Q: The target is a DUF600 domain-containing protein from Neisseria, possibly a single domain of it, and the binder is a 64-residue minibinder.

Target sequence: MKQGFFMIFEDYFSELQADMVSICLEYVQGKADKIYIYAAFEPRVSGAGCFFSVKGKLVQRHLVNQEIPEVNLDHQIQVLDILMEDLEKLNSICQKFNQPMPTEIKMIYDVKKNSLSANYQYNLILSSESGLLALPQDVEDAWFEEIKKQMEDN

Starting binder: NLSSGGPVYFYYDGFKYLLKSPEAVESAIEILEERKKKAKGKKLEEIERVLKFLKKELSDYLAQ

Computed backbone of the complex, before any changes:
Amino acid sequence: MKQGFFMIFEDYFSELQADMVSICLEYVQGKADKIYIYAAFEPRVSGAGCFFSVKGKLVQRHLVNQEIPEVNLDHQIQVLDILMEDLEKLNSICQKFNQPMPTEIKMIYDVKKNSLSANYQYNLILSSESGLLALPQDVEDAWFEEIKKQMEDN
Amino acid sequence: NLSSGGPVYFYYDGFKYLLKSPEAVESAIEILEERKKKAKGKKLEEIERVLKFLKKELSDYLAQ
């Protein structure tokens, strides 16, 4: 017999991930194929961003109106603000439930399938003992290029 | 801000960043100074604006 209906850590965590997806989906007015969200959260640096697949073409957030003319690029700042706000809330939920906060989250939402996949890292990627090795955007750019190559190999 | 014991945030190159220590601010400045050497036009202007902001944050922190 199943337990009653109450929220556990995983429910709070996935609600915040759904919110991150929702703001990106709203920005592209539901017309992307896939939404890619990159988030970094390390002791010294945090950052968040996103990019999209539209009609099988990988497109940067600031250029997506070239593929989806209805998109208002002025809304990108709000997208970035909400992504960062949700990232901070993820950390708060992790602290509340005494769970580790990922240092890196890579999310892929398939719009047609309404399915989300996520990959998490818990080791430092951007930091060394002496400072930062890179900025979060450098890792997002590398991920963009990796996905682009994967799409070309298909 | 750094002077208040808080983080520094900024937008650069289509991304939102949060730097959480004076050491992180120093590192970001070093990275951006290196990028500045190869930047031109609007990208250079953006880097210069961000560097000016980060250097002021660090300077204010060190002066307290």

Where do they meet?

A: The binder's second strand pairs with a target strand at S46 and A48. Flanking this are a target helix bearing D81 and M84, and a loop and helix spanning S130 to D141. All structures and binding effects here are computed, not measured.

Q: What does K16Y do, in the binder's second strand?

A: Predicted binding is unchanged. Tyrosine still rests against target L80 and M84, but gives up lysine's salt bridge to D81 and backbone hydrogen bond with A48. New contacts elsewhere may compensate. The starting sequence remains the working design.

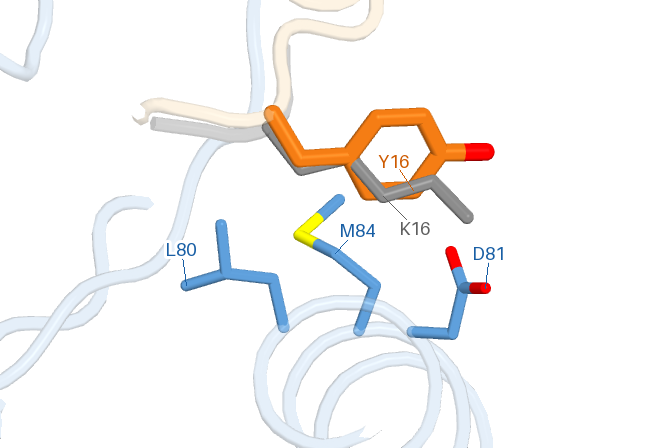
K16Y beside target L80, D81 and M84, with the old side chain gray, the new one orange and target residues blue. These views use one predicted model apiece and draw its polar contacts as dashes; the description keeps to bonds found in a majority of the models.

Q: And S27E, in the binder's first helix?

A: It is predicted to boost binding greatly. Glutamate keeps serine's contacts with target G131 and L132, including the hydrogen bond to the L132 backbone, and adds a salt bridge to R44. That charge pairing probably drives the gain. This becomes the working design.

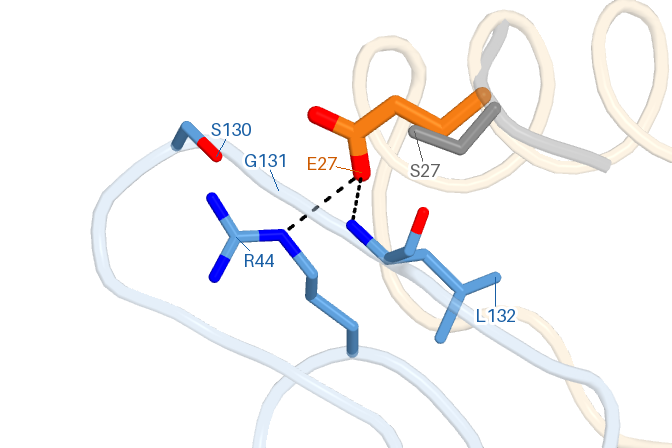
S27E with target R44, G131 and L132.

Q: What if that glutamate becomes alanine, E27A?

A: Computed binding goes down. Alanine touches only target L132, and can form neither the salt bridge nor the hydrogen bond, which suggests the carboxylate matters. E27 stays.

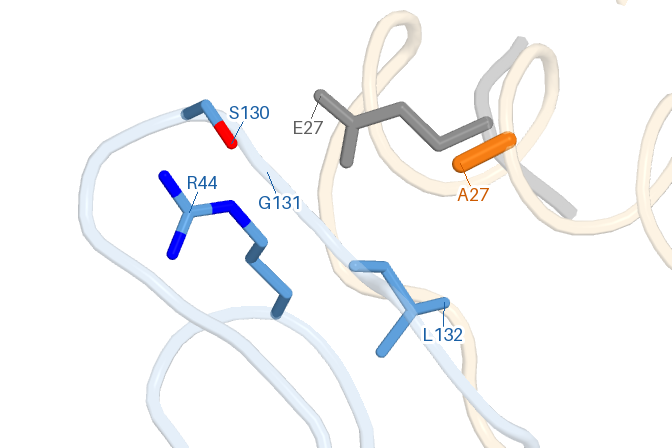
E27A with target R44, G131 and L132.

Q: How about F15L, in the second strand?

A: The predicted effect is strongly positive, and L15 joins the working design. Leucine occupies phenylalanine's place among target Y38, A48, P136, Q137 and E140, no longer touching G47. Binder Y17 gains a hydrogen bond to the target's Q137 backbone, so the strand may settle more favorably.

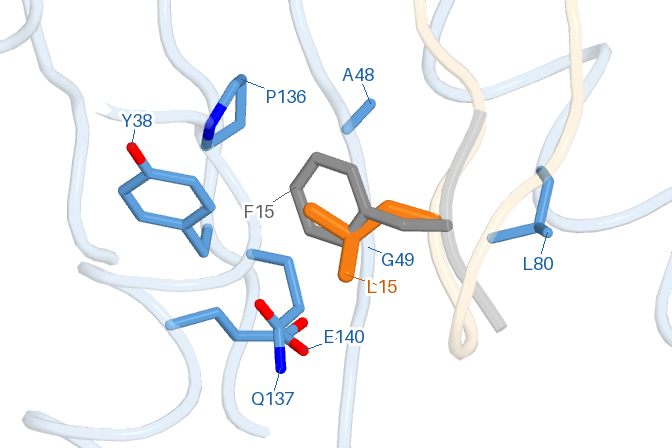
F15L among target Y38, A48, P136, Q137 and E140.

Q: What about P7N, in a loop, together with L18A in the second strand?

A: Predicted binding is improved, and both are carried forward. N7 grazes target E88, where proline had no lasting contact. A18 keeps leucine's backbone pairing with target S46 and its contact with M84, which binder Y9 now also meets. Neither mutation can be credited alone.

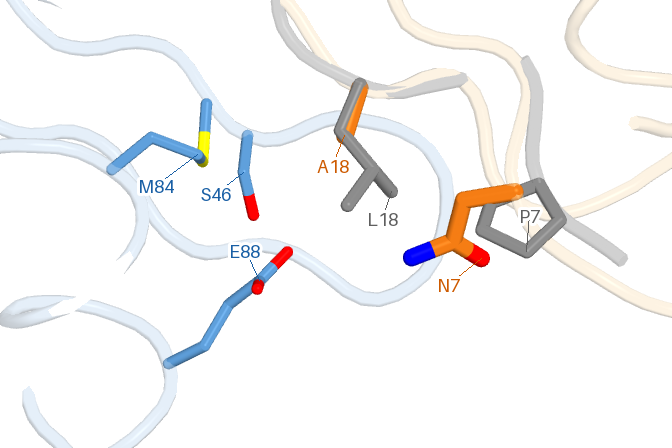
P7N and L18A with target S46, M84 and E88.

Q: And N7E at that loop position?

A: It is predicted to be neutral, so N7 stays. Glutamate brings a like charge near target E88, apparently at little cost on the interface's rim.

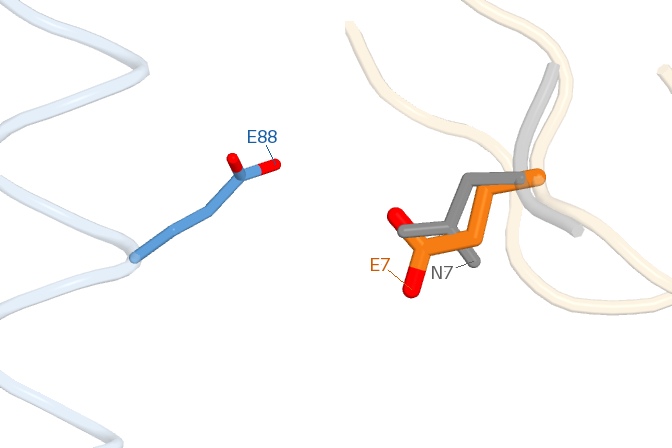
N7E beside target E88.

Q: What does Y17H do, in the second strand?

A: Computed binding holds level. Histidine lies against target P136 as tyrosine does, but lacks the hydrogen bond to the Q137 backbone, which therefore seems dispensable. Y17 is retained.

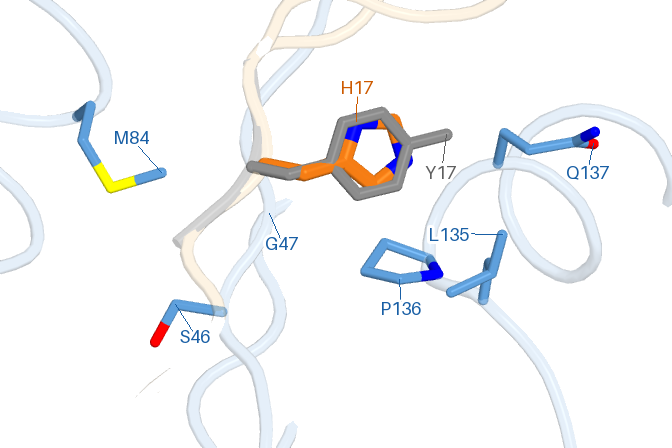
Y17H near target L135, P136 and Q137.

Q: Back at position 15, what about L15W?

A: Predicted binding is about the same, and L15 stays. Tryptophan keeps leucine's partners, adds target G47 and G49, and hydrogen-bonds to E140. Since this large ring is tolerated, size alone seems not to explain leucine's advantage over phenylalanine.

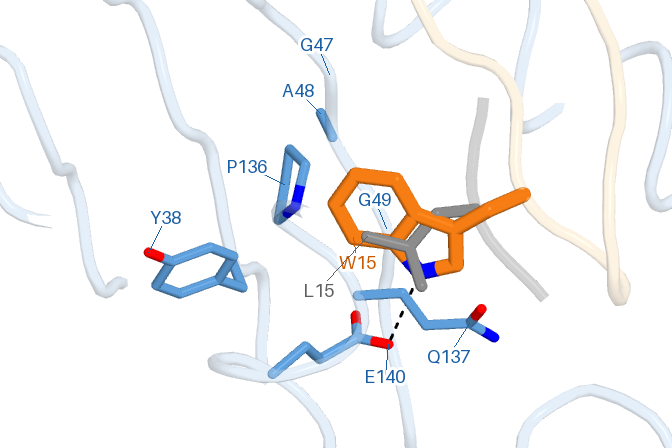
L15W among target Y38, G47, G49 and E140.

Q: How does Y9T, in the first strand, fare with A18L?

A: The pair is predicted to diminish binding and is dropped. Threonine loses tyrosine's packing against target M84 and E88 and its hydrogen bond to E88. L18 keeps the backbone pairing with S46 but leaves M84. Weaker coverage of that helix is a plausible cause, with each mutation's share unknown.

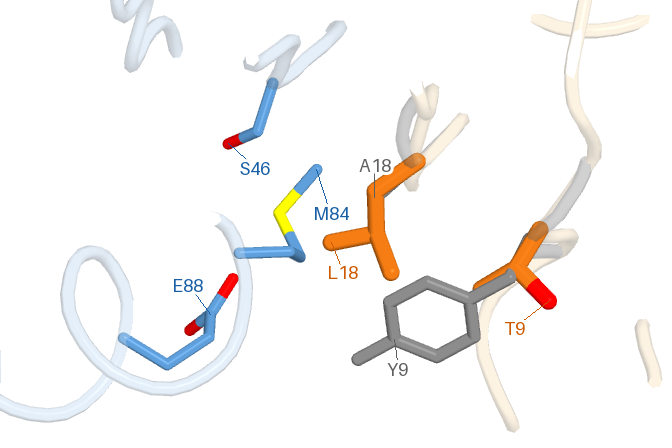
Y9T and A18L with target S46, M84 and E88.

Q: And K16F with K20M, in the loop after the second strand?

A: Computed binding goes down sharply, so both lysines stay. F16 loses the salt bridge to target D81. M20 meets F41 but lacks lysine's hydrogen bonds to S46 and the E42 backbone. The earlier tolerance of K16Y points toward position 20, though this design does not isolate it.

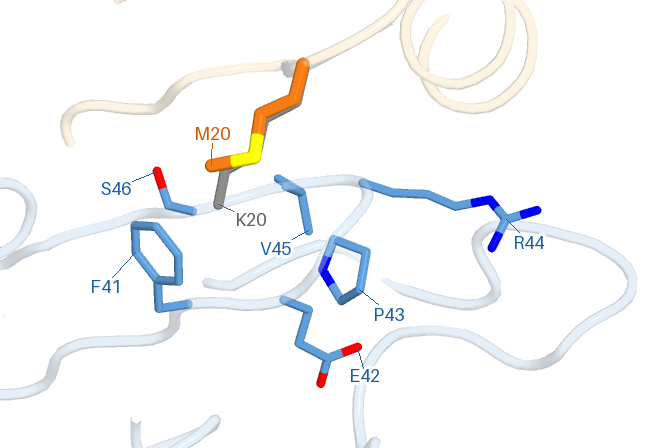
K20M beside target F41, E42, R44 and S46.

Q: What about Y12W, in the first strand?

A: The predicted effect is neutral. Either ring leans on target L135, and tryptophan also reaches Q137, while binder Y17 and R35 each give up a contact. These shifts may cancel, and Y12 remains.

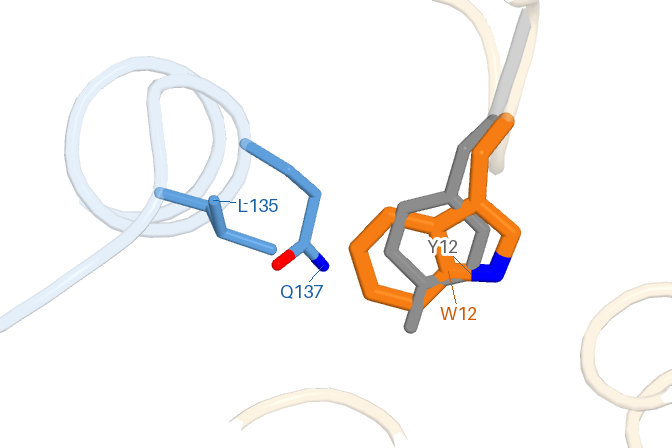
Y12W with target L135 and Q137.

Q: And L32F, in the first helix?

A: Predicted binding is unchanged. Phenylalanine meets target L135 just as leucine does, finding no new partner for its extra bulk. The working design keeps L32.

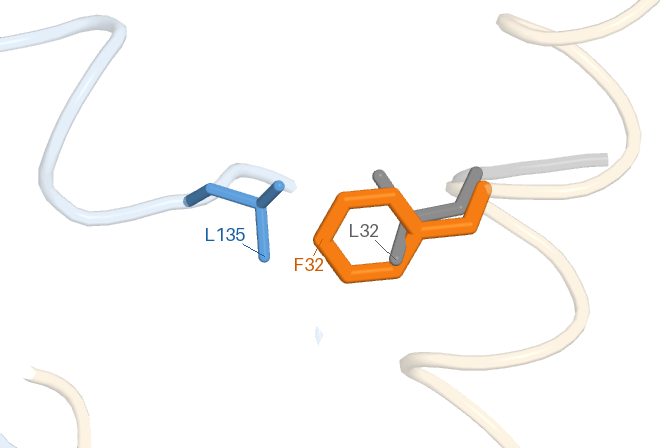
L32F beside target L135.

Q: What happens with L15F and K16Q together?

A: They are predicted to be strongly deleterious, and neither is kept. F15 adds contact with target G47 and G49, while Q16 trades the D81 salt bridge for a hydrogen bond. Binder Y9 and Y11 lose their hydrogen bonds to target E88 and D81. Given the F15L result, phenylalanine probably contributes, and glutamine may too.

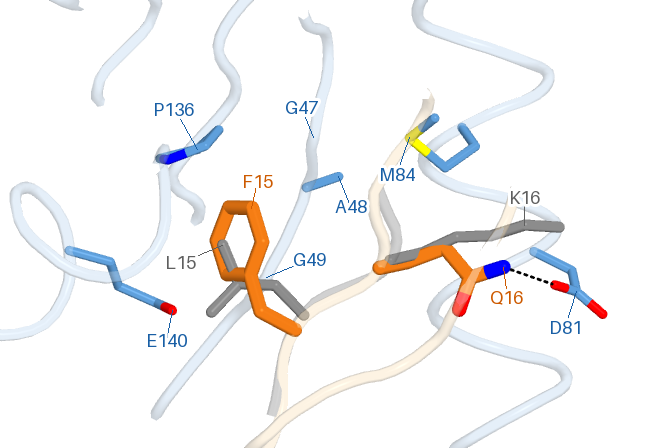
L15F and K16Q with target G47, G49, D81 and M84.

Q: How about L19Y, in the second strand?

A: Predicted binding is greatly reduced, so L19 stays. Tyrosine retains leucine's contact with target V45 and extends to L132 and L135. The contacts do not explain the loss, although the ring might crowd the space where the binder's helix meets that loop.

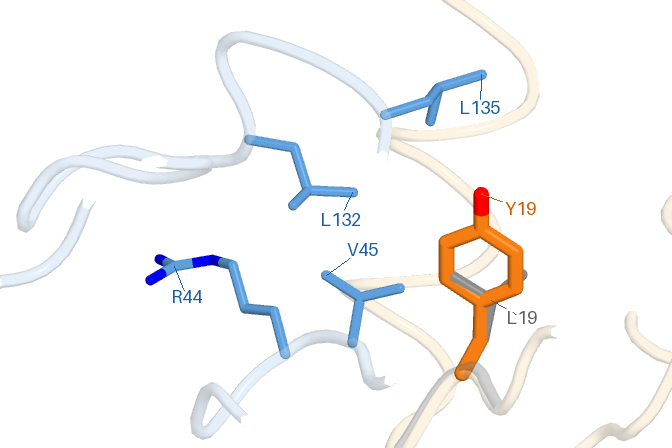
L19Y among target V45, L132 and L135.

Q: What does L15R do in combination with E27D?

A: The predicted effect is negative, and the working design stands. R15 forms salt bridges with target E140 and D141 but leaves Y38 and P136. The shorter D27 still holds L132 but misses R44 and G131. Lost nonpolar packing, the lost R44 pairing or both could be responsible.

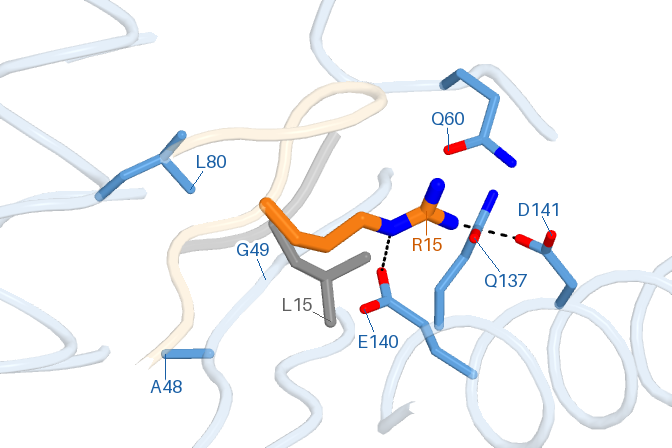
L15R with target A48, Q137, E140 and D141.

Q: And R35E, in the first helix?

A: It is predicted to be neutral, and R35 remains. Glutamate keeps the hydrogen bond to target Q137, loses L135, and puts a like charge by D138 in place of a salt bridge. That bridge apparently contributes little.

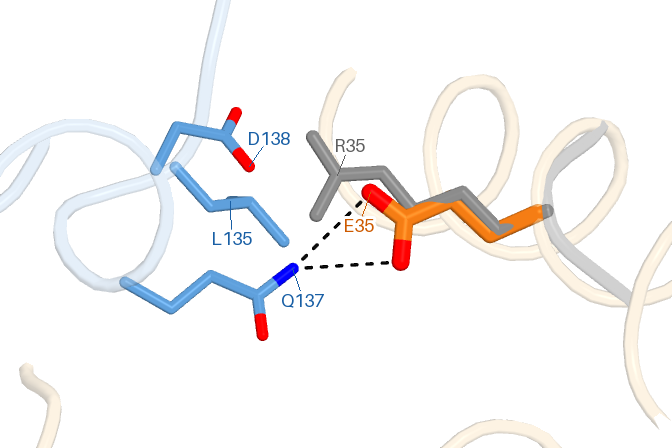
R35E with target L135, Q137 and D138.

Q: Which design ranks highest overall?

A: The one carrying P7N, F15L, L18A and S27E. Its predicted binding is far better than the start's, and its interface is modelled with confidence.

Its sequence: NLSSGGNVYFYYDGLKYALKSPEAVEEAIEILEERKKKAKGKKLEEIERVLKFLKKELSDYLAQ

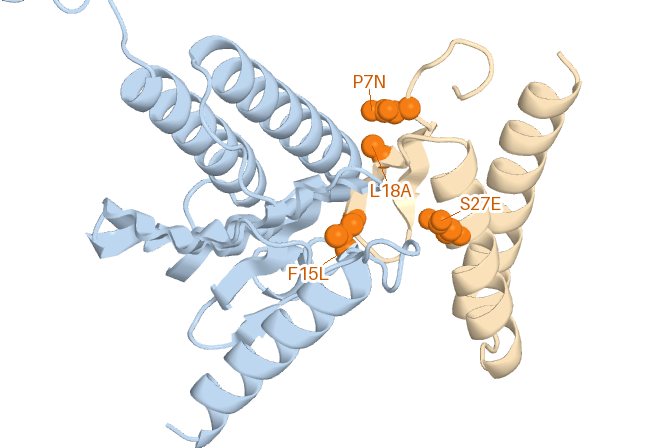
The whole final complex, with the target pale blue, the binder pale orange and side chains that differ from the start as orange spheres.

Q: What does this target want from a binder?

A: The predictions favor a strand whose backbone, at binder positions 16, 18 and 20, pairs with target A48, S46 and R44. The clearest side-chain preferences are glutamate at 27, long enough to reach target R44 while holding the L132 backbone; leucine at 15, or equally tryptophan, against target Y38 and P136; and leucine at 19 against target V45.

Paired mutations lend less certain support to tyrosine at 9 and alanine at 18 over target M84, and to a hydrogen-bonding lysine at 20. Binder Y11 and I31 cover the flanking helix and loop but are never varied. Positions 7, 12, 16, 17, 32 and 35 each tolerate a substitution on its own.

The predictions disfavor phenylalanine at 15, tyrosine at 19, and serine or alanine at 27, as well as replacing the lysines at 16 and 20 together with nonpolar side chains.